An asparagine near the N-terminus of the bacterial S23 ribosomal protein gives this site a distinctive polar landmark, with an amide that can both donate and accept hydrogen bonds. The site also takes in the target's C-terminal helix and a short loop.

Target sequence: MSRKYQRLNVWQDAMELAEKVYLITRNFPDEERYGLSQQMRRASVSIASNIAEGSGRGTDKDFVRFLHMARGSLQELETQLFLSSRLAFHEELEKLSQDVDHIYAMLNNLIQALKSA

Starting minibinder: SPTEARLARLRARLLALTRRYAELVRQGESGEIERRLERVRRQAGAVIAQDFAADGITEEQVGHLAPDGVEDYLRFAADLHFPD

Backbone model:
Amino acid sequence: MSRKYQRLNVWQDAMELAEKVYLITRNFPDEERYGLSQQMRRASVSIASNIAEGSGRGTDKDFVRFLHMARGSLQELETQLFLSSRLAFHEELEKLSQDVDHIYAMLNNLIQALKSA
Amino acid sequence: SPTEARLARLRARLLALTRRYAELVRQGESGEIERRLERVRRQAGAVIAQDFAADGITEEQVGHLAPDGVEDYLRFAADLHFPD
């Protein structure tokens, strides 16, 4: 039986993005294991975690607050994706940027609509 | 003010669409119900886009309208405001 937050498309997409981040960071240089690899994984997990926590808080205002935190983590991850691409650690920038843009749009749609309630 | 009145109408419209969404979901699953749900999603998306413009928020500031995000709003709001 799934919980309500698990049916949210934005949560499902954030989970998939986190999985992709774990997969690409597996191939980063070993010296980044506790550096950029760890940071990117933490940021990616935080996106989904904030969505789930916010959805369980029971008010529009509380959900919006956590969605802003999720958007912040998404932008942190996006910065790290650009940096890791510039360092030639991966070749997935175009594909992952599309995922980031989609989640960004969903977060913004939710935030704006919830502020209206 | 005229701006506040316009925003209030947009917000009332979005709430009405959310109620309609909740009603349709409770009626079950059929091709007819799915077509009606799709119309509600499109209408809600249009209202949200107008609300962005009315608040002075550009597409550049928030990205593009995402149908999946509109549906997430409807699901969350229906459960919160129009529970079974």

Every complex described here is a model, and every binding outcome is predicted from those models rather than measured.

At the start, binder helix 3 meets that asparagine, Asn9, through Asp68 and Asp72, while its Tyr73 and Phe76 lie against target Leu114 and its neighbors. Binder helices 1 and 2 face target Gln112, Ala113 and Ser116. Each variant is made from the parent sequence, meaning the best design so far, and all substitutions are in the binder.

What happens with A66Q, in the loop before helix 3, and V70Y, within that helix? The variant ranks worse and cannot be placed reliably on the target. Binder Ala66 normally rests against target Ala105 and Met106, with a backbone hydrogen bond to Asn109, which binder Val70 only grazes. Larger side chains may crowd this area, though either substitution could be responsible.

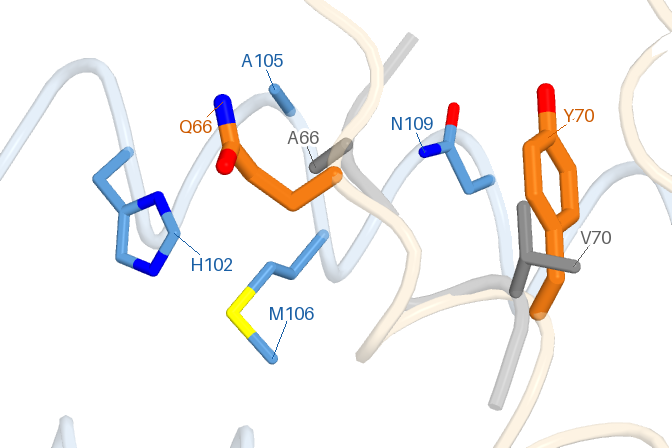
A66Q and V70Y near target His102, Ala105, Met106 and Asn109, with old side chains gray, new ones orange and target residues blue. Here and below, any dashes link polar atoms that lie close in one sampled model; the text goes by what most predictions agree on, which may be fewer bonds.

How do H64P in the loop and D68S in helix 3 fare? They are predicted to improve binding, and both enter the parent sequence. Binder Ser68 keeps the backbone hydrogen bond to target Asn9 and removes a negative charge near target Asp13, plausibly easing repulsion. Pro64 makes as little contact as histidine but may stiffen the binder's loop, so the credit cannot be assigned. Elsewhere, binder Ile57 gains contact with target Gln112, while hydrogen bonds from binder Asp51 and Asp55 to Gln112, and from binder His81 to target Asp60, disappear.

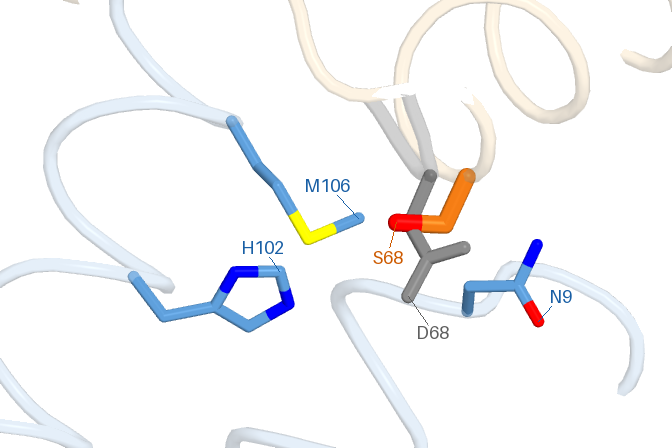
D68S beside target Asn9, His102 and Met106.

What comes of the aromatic exchanges F52W in helix 2 and Y73F in helix 3? The modelled interaction gets much weaker, with no dependable pose. In the parent sequence, Phe52 lies against target Gln112, and Tyr73 against target Ala113 and Leu114. Either the larger ring or the missing hydroxyl could matter.

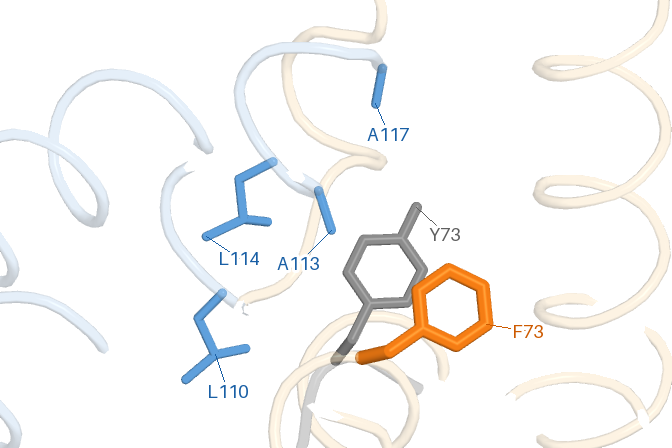
Y73F overlaid on the parent pose, with target Leu110, Ala113, Leu114 and Ala117.

What about I57S in the loop together with Y73M? This variant ranks far worse, and its placement is uncertain. Serine offers less nonpolar surface than binder Ile57 presents to target Gln112, and flexible methionine may be a poor substitute for a flat ring over target Ala113 and Leu114.

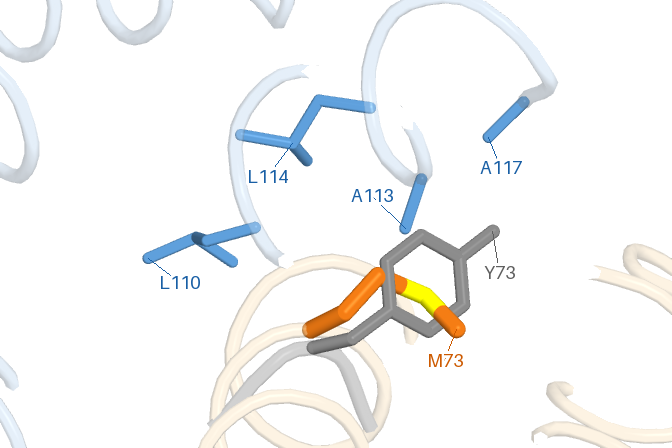
Y73M among target Leu110, Ala113, Leu114 and Ala117.

How does the binder respond to D51S in helix 2 and L65Q in the loop? The pair brings a large predicted loss. In the parent sequence, Asp51 hydrogen-bonds to target Ser116 and Leu65 leans on target Asn109. Shorter reach at one position or greater polarity at the other might disturb these contacts, but there is no reliable pose to check.

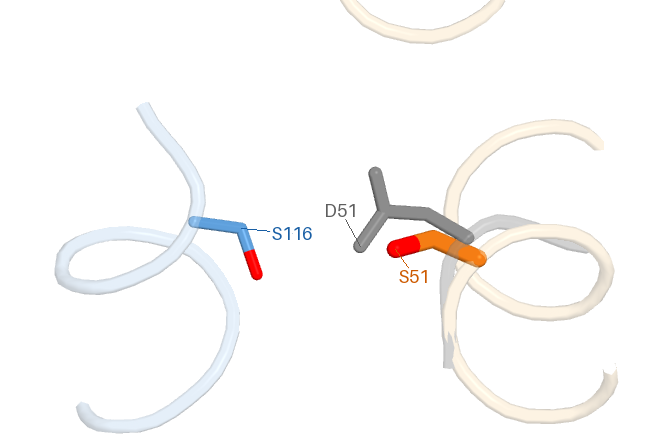
D51S superimposed on the parent pose beside target Ser116.

Suppose helix 3 takes D72L and Y73T? Binding is predicted to weaken sharply, and no clear arrangement emerges. Binder Asp72 hydrogen-bonds to the target's Asn9 side chain and to the backbone of Asn9 and Val10, which a leucine side chain cannot do. Threonine also removes the neighboring aromatic ring, so polar and nonpolar contacts may both suffer.

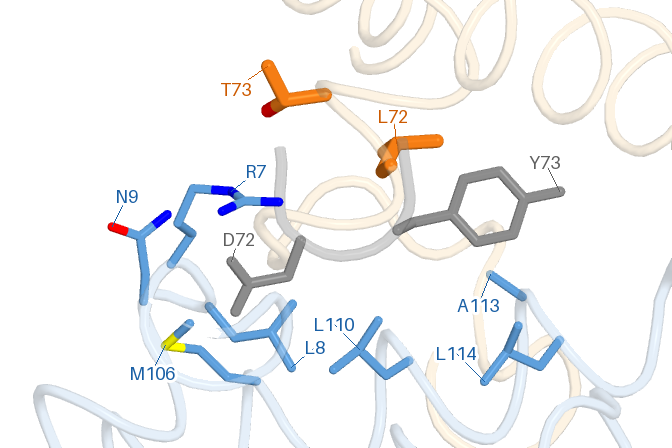
D72L and Y73T laid onto the parent pose, with target Arg7, Leu8, Asn9, Met106, Leu110, Ala113 and Leu114.

Where does D51N with D72Y rank? It ranks far worse, without a trustworthy pose. Asparagine could in principle preserve the hydrogen bond to target Ser116, whereas bulky tyrosine seems unlikely to reproduce the carboxylate's bonds around target Asn9. That casts suspicion on D72Y, although it is not tested alone.

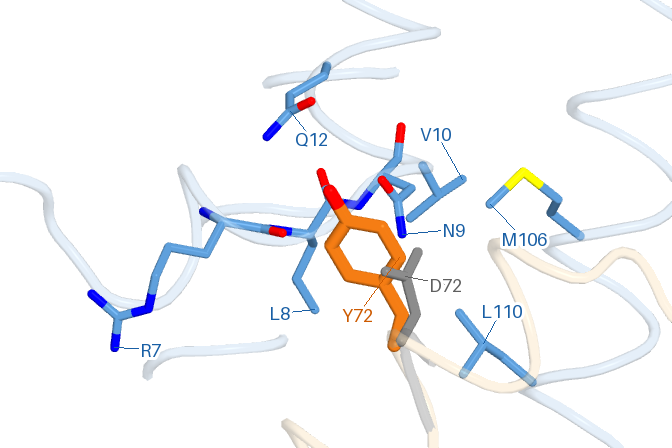
D72Y overlaid on the parent pose, with target Arg7, Leu8, Asn9, Val10, Gln12, Met106 and Leu110.

What does L80V do near the end of helix 3? It is predicted to impair binding severely. Binder Leu80 touches both Gly58 and Thr59 in the target loop, while valine touches only Gly58. Both side chains are hydrophobic, so leucine's reach and shape appear to matter.

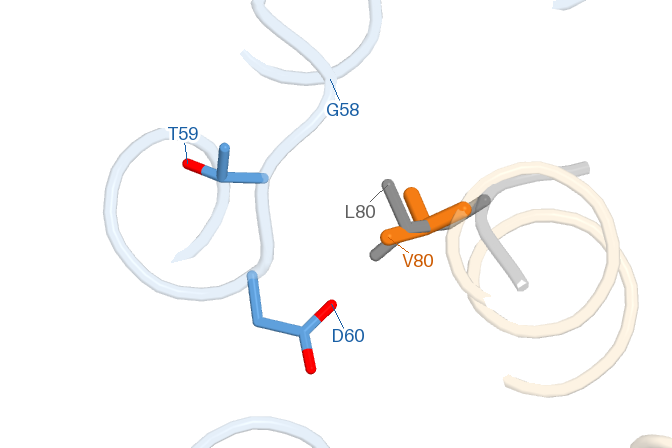
L80V beside target Gly58, Thr59 and Asp60.

And if L80Q is combined with V62G in the binder's loop? The predicted loss is large, and the pose is unresolved. Glutamine offers the target loop a polar tip in place of leucine's nonpolar one. Glycine removes the side chain that sits against target Asn108 and Gln112, so either substitution might contribute.

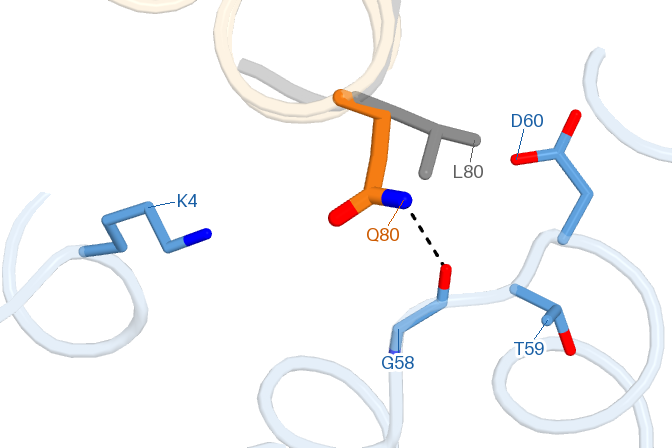
L80Q with target Lys4, Gly58, Thr59 and Asp60.

What does V62G do alone? It too ranks far worse and leaves the binder without a settled position, so this loss needs no help from L80Q. Besides giving up valine's packing, glycine may loosen the backbone that hydrogen-bonds to target Asn109.

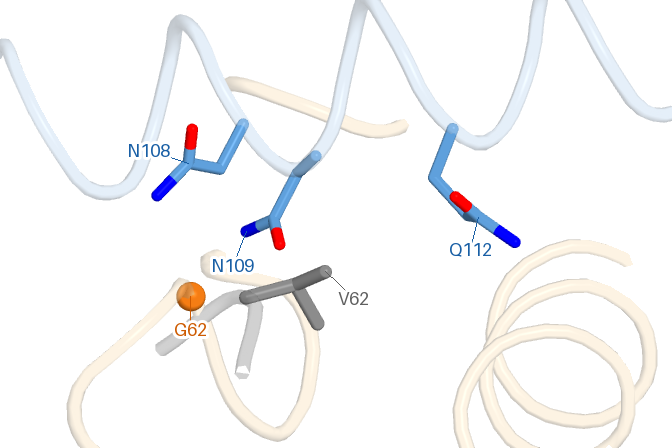
V62G near target Asn108, Asn109 and Gln112.

How does G69A in helix 3 affect this parent sequence? The modelled interaction becomes much weaker. Binder Gly69 only brushes target Met106 and Leu110, and the alanine variant has no reliable pose. These contacts do not explain the result.

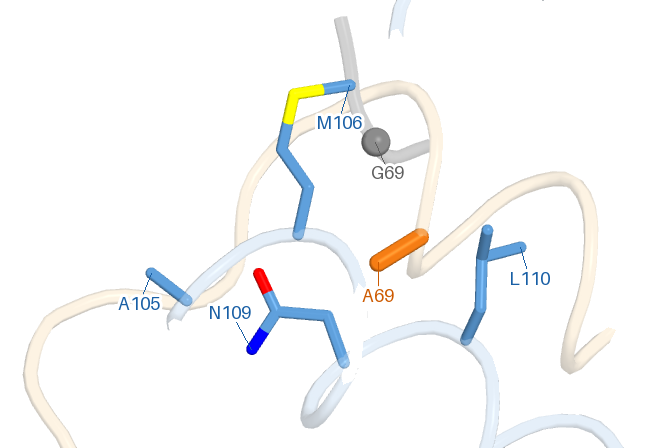
G69A superimposed on the parent pose, with target Ala105, Met106, Asn109 and Leu110.

What follows from S68D and R75G, both in helix 3? They are predicted to weaken binding greatly, and the complex is poorly defined. S68D restores the charge that lies near target Asp13 in the starting design. R75G removes a side chain that hydrogen-bonds to the backbone of target Arg7, and glycine may also destabilize the helix. Their effects cannot be separated.

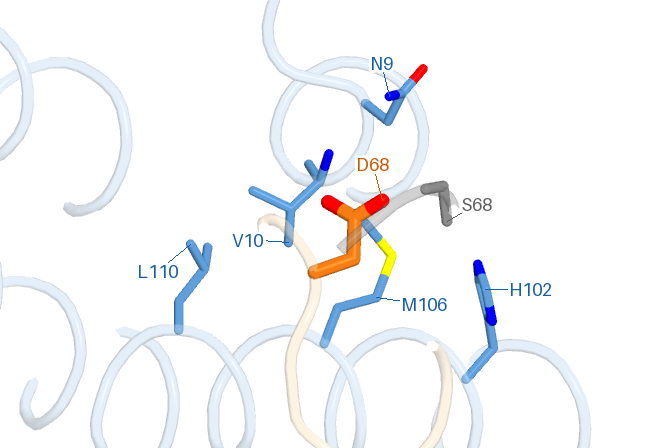
S68D laid onto the parent pose, with target Asn9, Val10, His102, Met106 and Leu110.

How do T18V in helix 1 and F76W in helix 3 compare with the parent sequence? The variant ranks worse. Binder position 18 has no consistent target contact either way. Tryptophan keeps phenylalanine's contacts with target Ser55, Asp60, Phe63 and Leu114, adding Thr59 and a hydrogen bond to the Ser55 backbone. Other contacts come and go: binder Leu14 gains target Ala113, for example, while binder Leu80 loses Thr59 and Ile57 loses target Gln112. A shifted fit may outweigh the local additions.

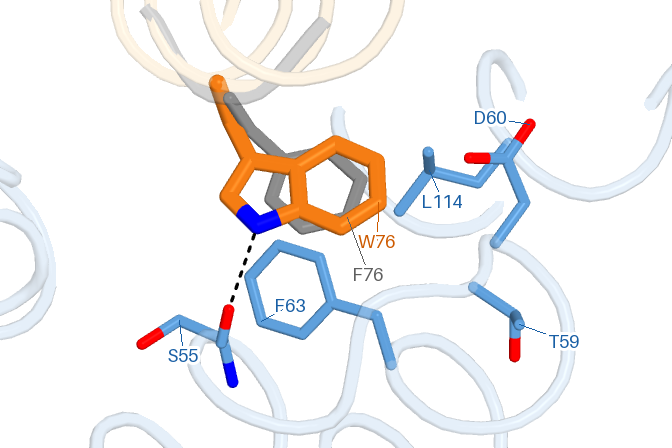
F76W among target Ser55, Thr59, Asp60, Phe63 and Leu114.

What is the effect of D51L and D55E in helix 2? They give a large predicted gain, and both join the parent sequence. Binder Leu51 trades a hydrogen bond to target Ser116 for packing against it. Binder Glu55 touches and hydrogen-bonds to that serine, where the shorter aspartate has no lasting contact. Binder Phe52 also gains target Ala113 and Ser116, and binder Arg11 shifts its packing from Ser116 to Ala117. The pair may work by dividing nonpolar and polar roles around the serine.

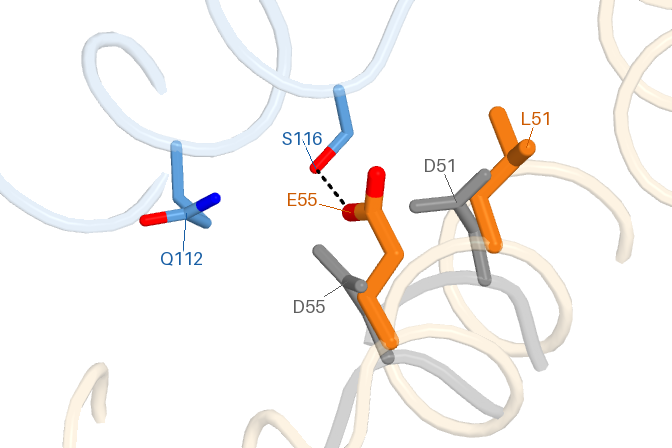
D51L and D55E beside target Gln112 and Ser116.

What if E55T follows? The variant ranks far worse and lacks a convincing pose. Threonine is short and less suited to helices, and it probably cannot reach target Ser116 as glutamate does. This fits aspartate's lack of steady contact with the serine from the same position.

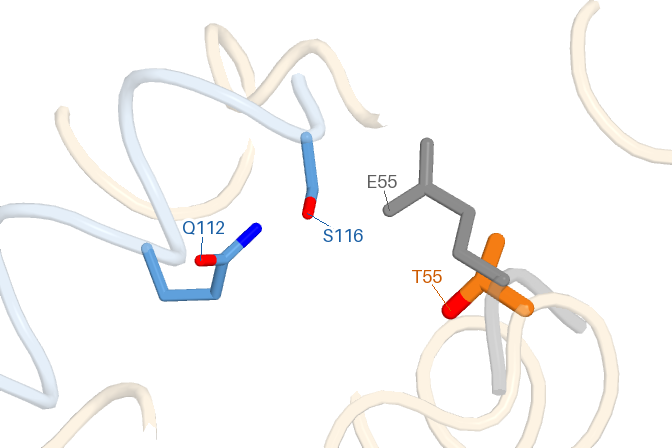
E55T overlaid on the parent pose, with target Gln112 and Ser116.

How does G69A fare with Leu51 and Glu55 in the binder? This time it is predicted to strengthen binding, and it is carried forward. Alanine settles against target Met106 and Asn109, which glycine only skims, and binder Ser68 gains contact with Met106. The helix 2 substitutions may seat the binder so that a methyl group now fits, a reminder that a substitution's effect depends on its background.

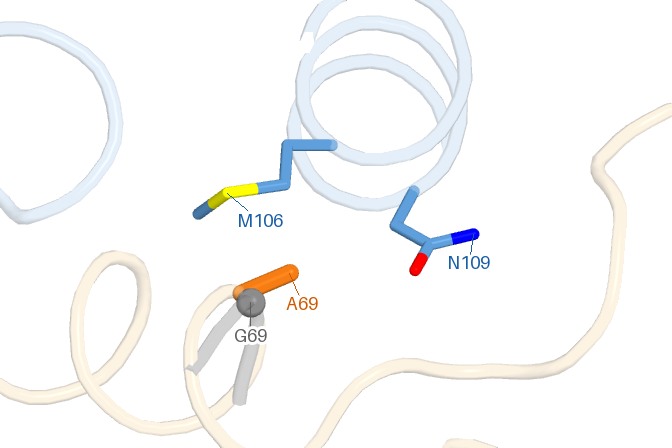
G69A beside target Met106 and Asn109.

What does adding a hydroxyl through F76Y do? Predicted binding is essentially unchanged, and the parent sequence keeps Phe76. Tyrosine retains the ring's packing and adds hydrogen bonds to the backbone of target Thr59 and Asp60 and to the Asp60 side chain. These may only repay the cost of taking the polar groups out of water.

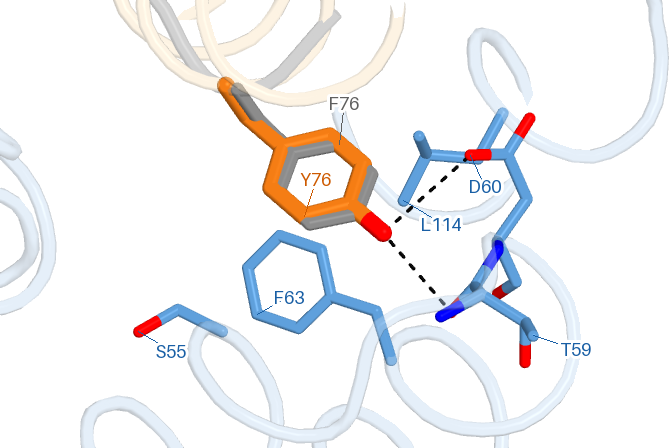
F76Y among target Ser55, Thr59, Asp60, Phe63 and Leu114.

How does the binder's loop take I57D? The modelled interaction gets weaker. Isoleucine rests against target Gln112, whereas aspartate hardly reaches it, suggesting that nonpolar bulk serves better here than a short, charged side chain.

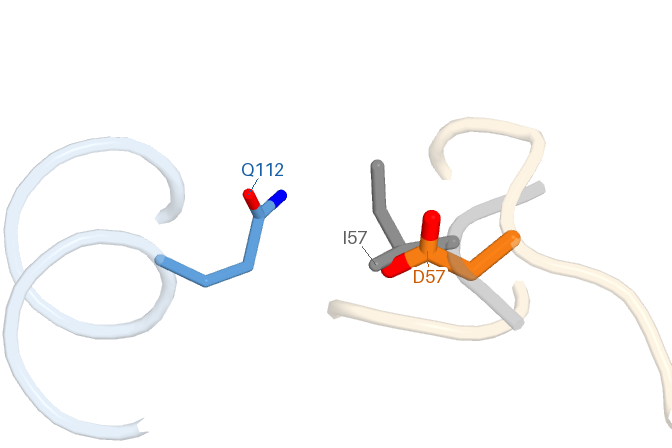
I57D next to target Gln112.

The best design overall carries D51L, D55E, H64P, D68S and G69A. It ranks far better than the start, and its interface is predicted with confidence.

Final sequence: SPTEARLARLRARLLALTRRYAELVRQGESGEIERRLERVRRQAGAVIAQLFAAEGITEEQVGPLAPSAVEDYLRFAADLHFPD

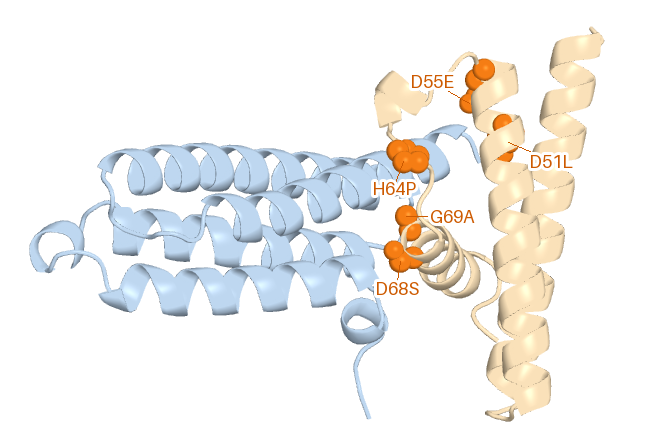
The final complex, with the target pale blue, the binder pale orange and side chains that differ from the start as orange spheres.

Along the target's C-terminal helix, the predictions favor nonpolar packing backed by well-placed hydrogen bonds. Binder Leu51 and the long, polar Glu55 together suit target Ser116, while binder Phe52, Ile57 and Val62 cover target Gln112. Binder Leu65 and Ala66 meet target Asn109, and Tyr73 covers target Ala113 and Leu114, though these three and Phe52 are varied only in pairs. Alanine is favored at binder position 69, but only in the background containing Leu51 and Glu55.

Around target Asn9, the favored designs keep the carboxylate of binder Asp72, with Arg75 nearby and a neutral Ser68, which arrives together with Pro64. Toward the target loop, they place phenylalanine or tyrosine at binder position 76 and leucine at 80. The predictions argue against shortening the side chains at 55, 62 and 80 or putting aspartate at 57, and, less certainly, against adding bulk at 52, 66, 70 or 72, or tryptophan at 76. Extra hydrogen bonds alone do not ensure a predicted gain.